# Designing a minibinder for a PTS EIIB type-3 domain

The target is the PTS EIIB type-3 domain-containing protein from Marinithermofilum abyssi.

Target sequence: MERGNRFTAMDRPIRAAILCTMGTTSRCLAEKIQTAAGAHGIPLQISAASVAEFEEIAPELDVLLLEPQVRHHQKSFAKTAALYGLPLAVVEPRAFATMNGDRVLQQMLDLLKRDA

Starting binder: SIEAELERQLKKSDDAEARLARILEEVGDLLDKPGPPSEADRKEIREIIATLEKIKAFLQKNFDNFMPPVKPIIIVLIQIIESMLKDLRALLQ

Co-folded model of the target and the binder:
């Protein structure tokens, strides 16, 4: 399998978003994940986006994360994400609470490995 | 020991998260239904609200008893509950 080549040998970055309702904490987390990716040499573009923006941005994404505060909408987002072949996971509440960019980066990479 | 108490409290937060995961599933199913909730659904929504309010009250009442590394996790769990309560209450309008 070519999973490592998808993460480290790609010419373009992995494109990701964290869906949120308010965005402030998720923007901070996105910055922490970006920093972690940089430290590991993983090309990544990640941002926080509102749930209202989801369908507009979905075609441009490789992976989607949900802040834990919107987890009760996970099934609805997953139905839409499936139309775009977009893997989706909820950020672990502990990782979110501690702004653990490394742990969330690992969640994201694990999700991308399963999809392959 | 401090390490043992930390692990015990992290386990308690994991257990609370697991209980919330089952409630989150039920709330998601109710929110996905088209149209206004039926009377049976309204009864279920009110019961879920009562349960969530009890869990939230417990977490808030006991907040000072959690060790500092655990407190941010408890805050996120409360925020998850508050988000569900907001959407459930709106559904009853």
């Amino acid at each position: 399998m070519e999973r490592g080549n998808r993460f480290t040998a790609m010419d373009r970055p992995i494109r990701a978003a964290i869906l949120c309702t308010m965005g402030t904490t998720s923007r901070c987390l996105a910055e922490k994940i970006q920093t972690a990716a940089g430290a590991h040499g993983i090309p990544l573009q990640i941002s926080a986006a509102s749930v209202a923006e989801f369908e507009e941005i979905a075609p441009e994404l490789d992976v989607l994360l949900l802040e834990p505060q919107v987890r009760h909408h996970q099934k609805s987002f997953a139905k839409t994400a499936a139309l775009y072949g977009l893997p989706l996971a909820v950020v672990e509440p502990r990782a979110f609470a501690t702004m653990n960019g490394d742990r969330v980066l690992q969640q994201m990479l694990d999700l991308l490995k399963r999809d392959a | 020991s401090i390490e043992a108490e930390l692990e015990r409290q992290l386990k308690k937060s994991d257990d609370a998260e697991a209980r919330l995961a089952r409630i989150l599933e039920e709330v998601g199913d109710l929110l996905d239904k088209p149209g206004p909730p039926s009377e049976a659904d309204r009864k279920e929504i009110r019961e879920i609200i009562a349960t969530l309010e009890k869990i939230k009250a417990f977490l808030q009442k006991n907040f000072d008893n959690f060790m500092p590394p655990v407190k941010p996790i408890i805050i996120v769990l409360i925020q998850i509950i508050e988000s569900m309560l907001k959407d459930l209450r709106a559904l009853l309008q």

Every structure here, and every verdict on whether binding rises, falls or holds, is computed rather than measured.

## Round 1

Problem: Could Ala21Gln/Asp29Tyr in the binder weaken the interaction?

Solution: Yes, it is predicted to. In helix 1, Gln21 hydrogen-bonds to target Arg71, which alanine only brushes. But Tyr29 loses aspartate's salt bridge to target Lys75, and binder Glu25 loses its own, probably outweighing the new bond.

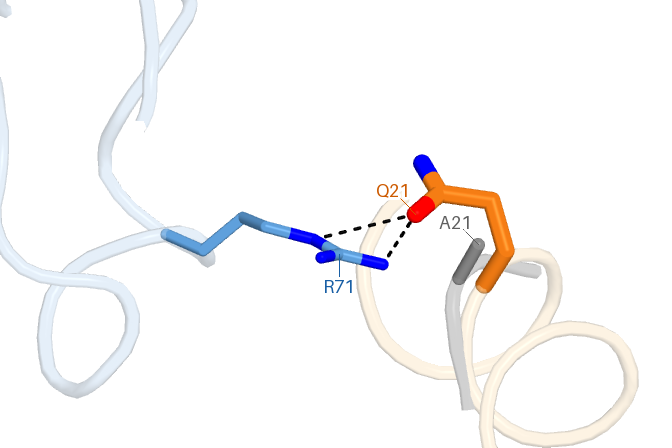
Ala21Gln beside target Arg71, with the old side chain gray, the new one orange and target residues blue. In every panel, a dashed line is a polar contact in that particular model; the text counts only contacts that most of the models share.

## Round 2

Problem: Keep, cut or indifferent on Ala16Leu/Glu17Gln?

Solution: Cut; predicted binding worsens. Helix 1 position 16 makes no lasting contact either way. Gln17 rests against target Pro93 as glutamate does, but lacks its charge. Elsewhere, binder Ile80 gains target Gln69 while binder Val76 loses Pro93. Neither mutation can be blamed individually.

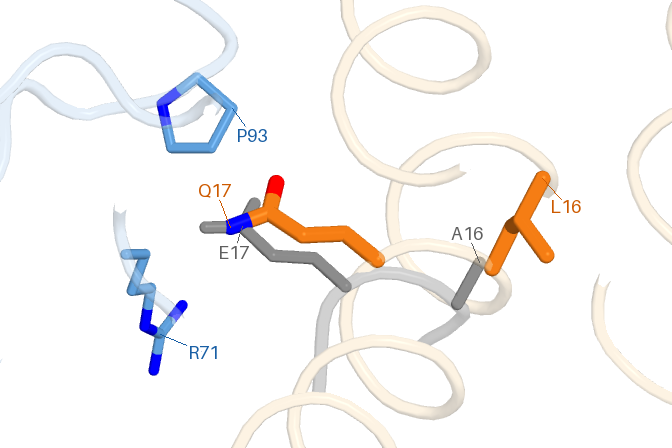
Ala16Leu/Glu17Gln with target Arg71 and Pro93.

## Round 3

Problem: Gain, loss or no change from Glu17Lys?

Solution: A large predicted loss. Glutamate lies against target Pro93; with lysine, no reliable complex emerges. A positive charge near target Arg71 and Arg94 is plausibly repelled.

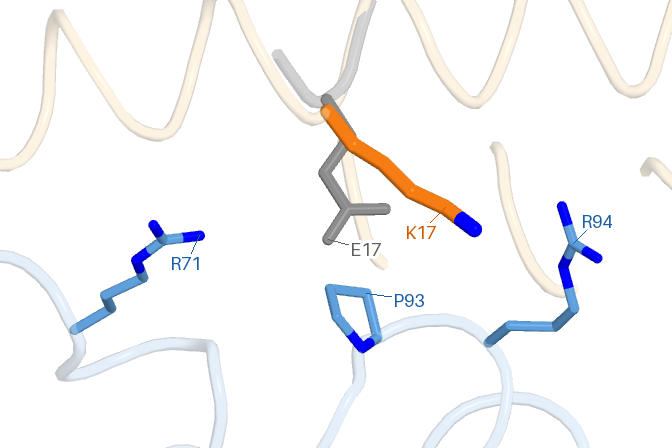
Glu17Lys overlaid on the parent's pose, with target Arg71, Pro93 and Arg94.

## Round 4

Problem: Is Asp14Glu/Gln79Arg a gain or a loss for binding?

Solution: Seemingly a loss, by prediction. In helix 1, Asp14's salt bridge to target Arg94 fades to a graze with the longer glutamate. In helix 3, Arg79 touches target Gln69 without glutamine's hydrogen bond. Either change could be responsible.

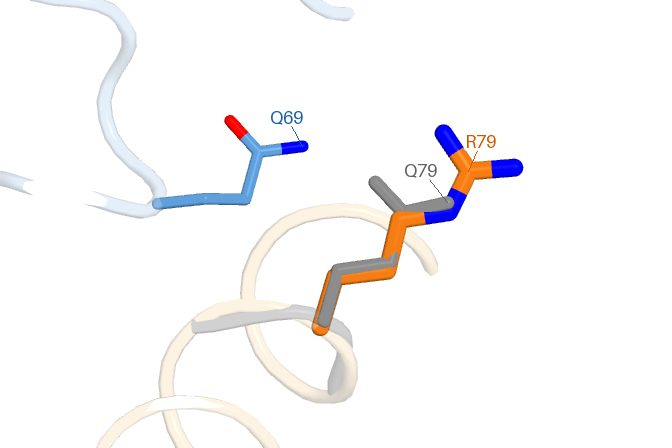
Gln79Arg beside target Gln69.

## Round 5

Problem: How would Ala21Gly/Pro72Asp change the interaction?

Solution: It is expected to stay much the same. Gly21, like alanine, only skims target Arg71. In helix 3, Asp72 loses most of proline's contact with target Ala97, which suggests that contact is dispensable. The parent sequence stays.

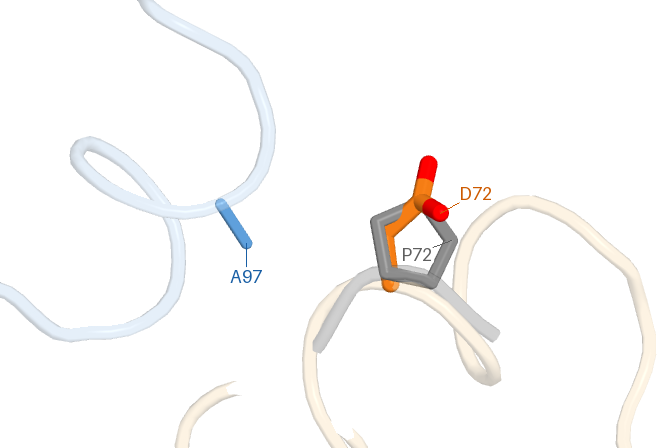
Pro72Asp beside target Ala97.

## Round 6

Problem: Could Ile80Val weaken the interaction?

Solution: Yes, the model says so. Both side chains reach from helix 3 to target Pro68, but valine is one carbon smaller and may fill the space less snugly.

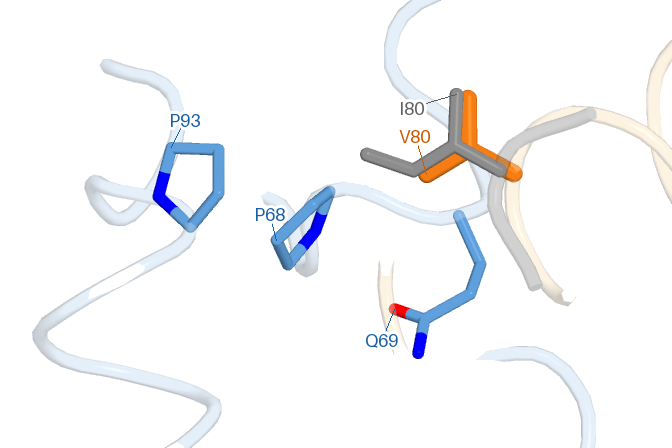
Ile80Val with target Pro68, Gln69 and Pro93.

## Round 7

Problem: What is the call on Leu31Gln: keep, cut or indifferent?

Solution: Cut; computed binding falls. Helix 1's Leu31 sits against target His72, whereas glutamine only grazes His72 and His73. A nonpolar side chain probably covers the histidine ring better.

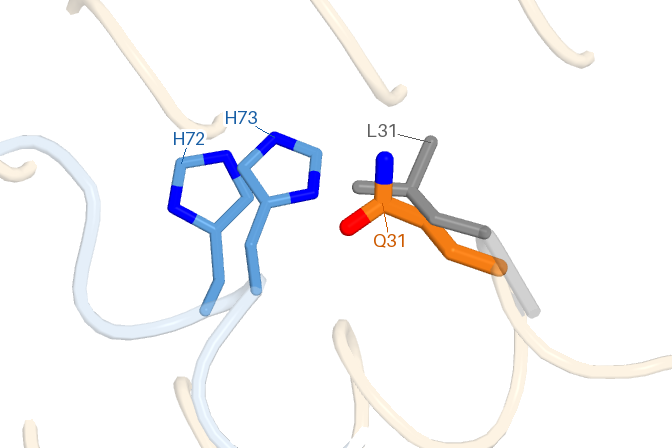
Leu31Gln with target His72 and His73.

## Round 8

Problem: Gain, loss or no change from Asp14Leu/Ala21Lys?

Solution: A predicted loss. Leucine cannot replace Asp14's salt bridge to target Arg94, and Lys21, like alanine, hardly meets target Arg71. Binder Glu25 also loses its bridge to target Lys75. The missing charge pairs are a likely cause.

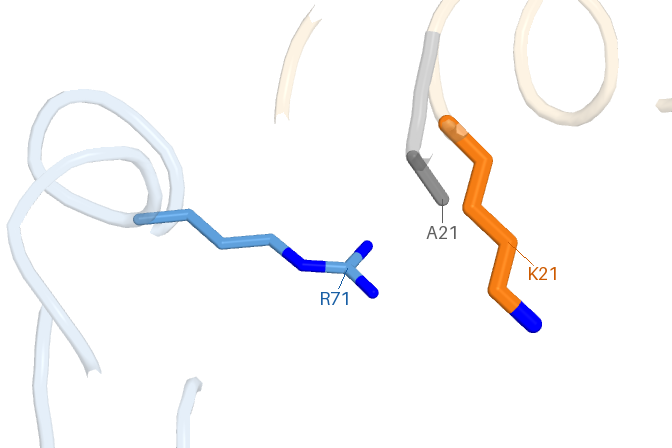
Ala21Lys beside target Arg71.

## Round 9

Problem: Does Gln79Leu/Ser83Asn look like a gain or a loss?

Solution: It looks like a loss in the model. From helix 3, Gln79 hydrogen-bonds to target Gln69, and Ser83 to that residue's backbone. Both replacements touch Gln69 without bonding, suggesting that contact alone is insufficient.

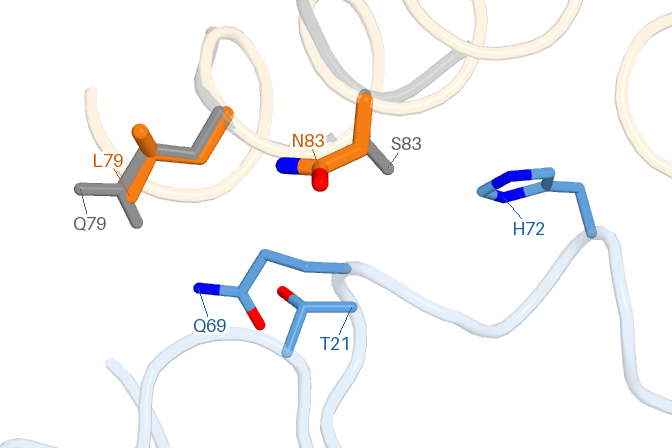
Gln79Leu/Ser83Asn with target Thr21, Gln69 and His72.

## Round 10

Problem: How would Lys12Glu/Glu25Asp change the interaction?

Solution: It is predicted to strengthen it, and the variant becomes the parent sequence. The contacts do not explain why: helix 1 position 12 has no lasting target partner either way, and Asp25 gives up glutamate's salt bridge to target Lys75 for a faint touch. A more negative binder may suit this positively charged patch.

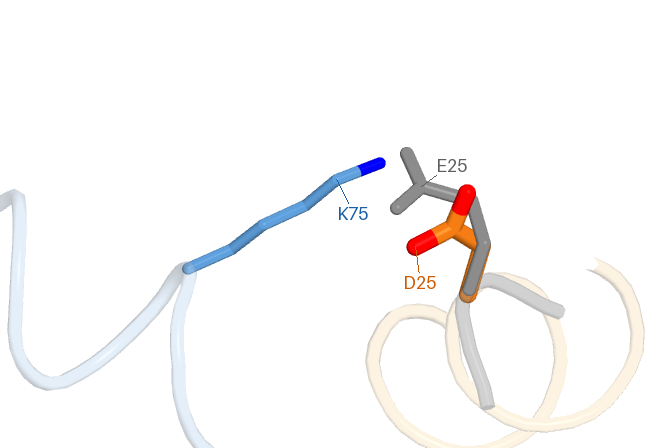
Glu25Asp beside target Lys75.

## Round 11

Problem: Could Glu17Pro weaken the interaction?

Solution: Yes, predicted binding drops sharply. Glutamate contacts target Pro93, but the proline variant finds no dependable binding position. Proline removes the negative charge and probably also distorts helix 1.

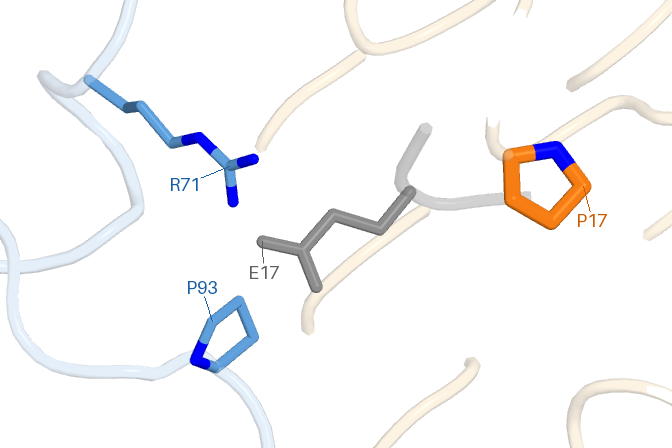
Glu17Pro with target Arg71 and Pro93.

## Round 12

Problem: Keep, cut or indifferent on Asp29Phe/Ile80Tyr?

Solution: Cut; modelled binding is far worse, with no trustworthy complex. Phenylalanine cannot reproduce Asp29's salt bridge to target Lys75, and tyrosine may be too bulky where Ile80 meets target Pro68 and Gln69. Their separate effects are unknown.

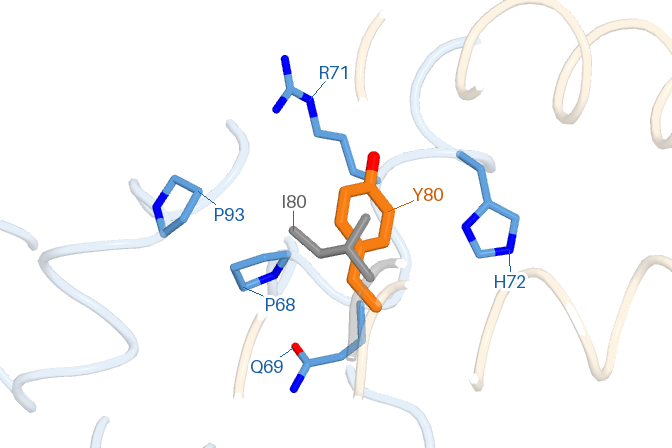
Ile80Tyr with target Pro68, Gln69, Arg71, His72 and Pro93.

## Round 13

Problem: Gain, loss or no change from Ile73Leu/Met84Lys?

Solution: A large computed loss, leaving the binder's placement uncertain. In the parent's helix 3, Ile73 rests on target Arg94 and Ala97, and Met84 on target His72. Leucine changes the shape of one nonpolar contact and lysine brings charge into the other; either might disrupt the fit.

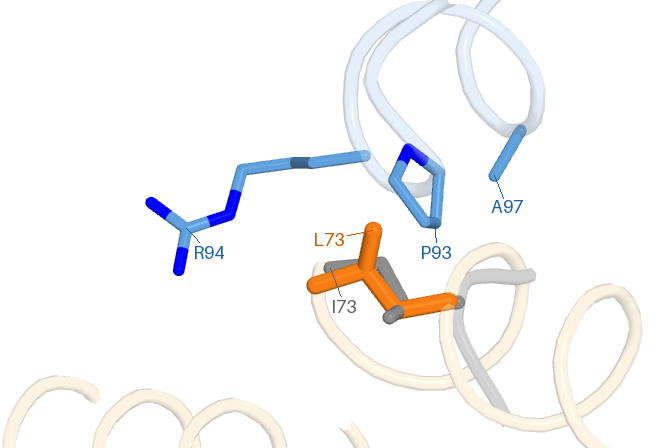
Ile73Leu overlaid on the parent's pose, with target Pro93, Arg94 and Ala97.

## Round 14

Problem: Would you call Glu17Trp/Asp32Trp a gain or a loss?

Solution: A loss, as modelled. Trp17 keeps target Pro93 and adds Arg71. Trp32 spreads across target Lys75, Ser76 and Lys79, but forfeits aspartate's salt bridge to Lys79. Broader contact apparently fails to repay the lost negative charges.

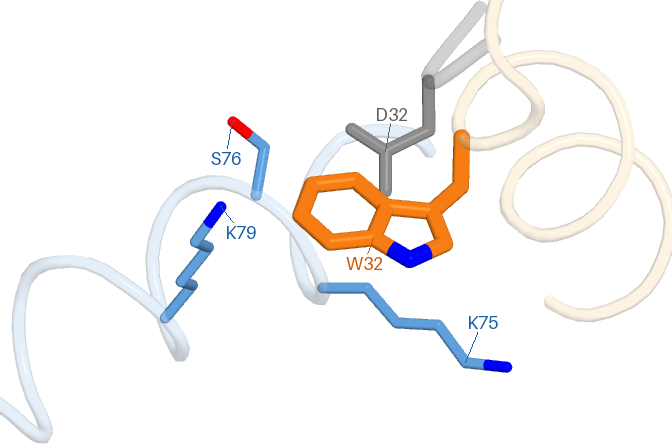
Asp32Trp with target Lys75, Ser76 and Lys79.

## Round 15

Problem: How would Pro69Glu change the interaction?

Solution: It likely wouldn't, according to the prediction. Neither residue at this helix 3 position engages the target steadily, so extra negative charge does not help everywhere. The parent sequence is retained.

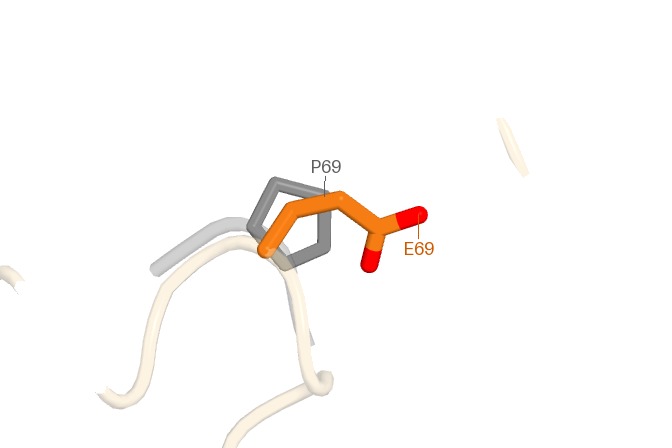
Pro69Glu, with no target residue near enough to draw.

## Round 16

Problem: Could Leu77Phe weaken the interaction?

Solution: Unlikely; it is predicted to strengthen it, and joins the parent sequence. Leu77 in helix 3 has no lasting target contact, while phenylalanine just reaches target Pro93. So light a touch explains little; the ring may also improve the binder's internal packing.

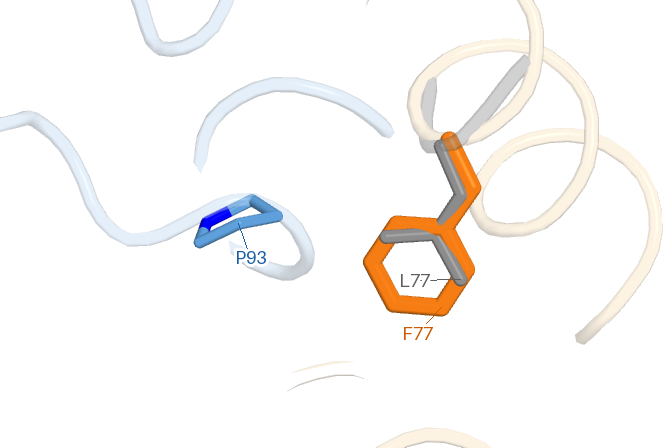
Leu77Phe beside target Pro93.

## Round 17

Problem: Keep, cut or indifferent on Leu24Gln?

Solution: Keep; predicted binding improves, giving a new parent sequence. From helix 1, glutamine preserves leucine's contacts with target Arg71 and His72 and adds a hydrogen bond to the backbone of target Pro68, the probable source of the gain. Binder Ala21 also settles against Arg71 and binder Ser83 against target Gln69, while binder Val76 leaves Pro68.

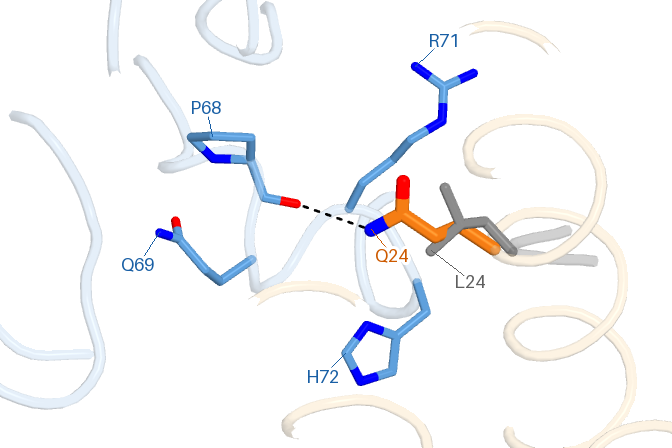
Leu24Gln with target Pro68, Gln69, Arg71 and His72.

## Round 18

Problem: Gain, loss or no change from Asp29Glu?

Solution: No real change is predicted, so Asp29 stays. Both acids form a salt bridge to target Lys75. Given the poorer aromatic variants, charge seems to matter more here than length.

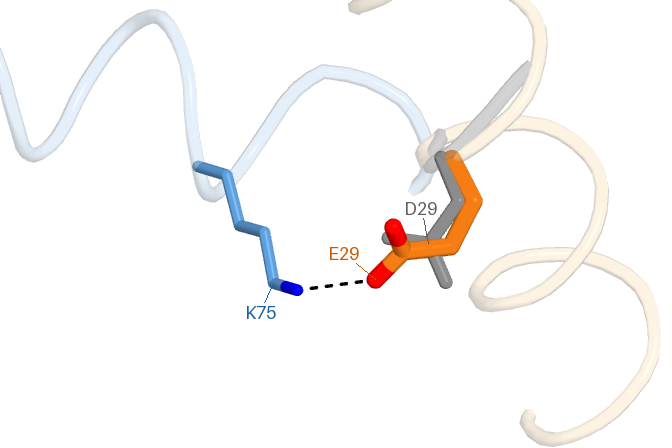
Asp29Glu beside target Lys75.

## What the target wants

The best design carries Lys12Glu/Leu24Gln/Glu25Asp/Leu77Phe and is predicted to bind far better than the starting binder, with a confidently modelled interface.

Final binder: SIEAELERQLKESDDAEARLARIQDEVGDLLDKPGPPSEADRKEIREIIATLEKIKAFLQKNFDNFMPPVKPIIIVFIQIIESMLKDLRALLQ

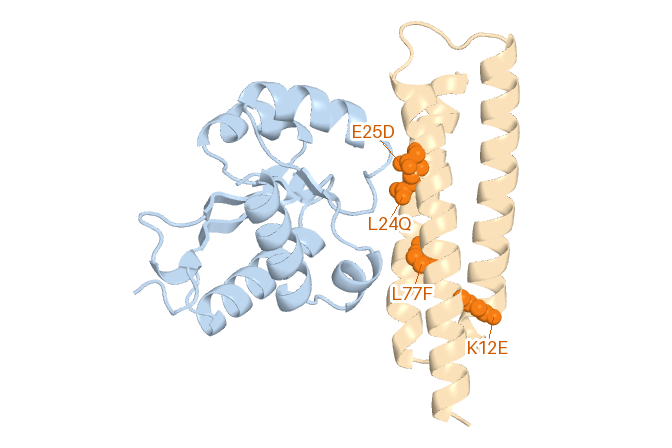
The final complex, with the target pale blue, the binder pale orange and the changed side chains as orange spheres.

The predictions favor acidic residues along helix 1. In the final model, binder Asp14, Asp25 and Asp29 pair with target Arg94, Arg71 and Lys75, respectively. Position 29 accepts either acid, whereas position 14 keeps its bridge only as aspartate. Glu17, against target Pro93, fares better than every variant replacing it.

The target's loop from Pro68 to His73 appears to reward well-placed hydrogen bonds: binder Gln24 to Pro68's backbone, binder Gln79 and Ser83 to Gln69, and binder Asp87 to His72 and His73.

Nonpolar binder residues complete the fit: Ile73 and Val76 around target Ala97, Ile80 on target Pro68, and Val27 and Met84 on target His72. The predictions also prefer phenylalanine to leucine at binder position 77, and leucine to glutamine at 31.

They argue against lysine or proline at binder position 17, shrinking Ile80, and trading salt bridges or hydrogen bonds for bulk. The combinations containing Tyr80 or Lys84 are also best avoided, although those mutations are never tested alone.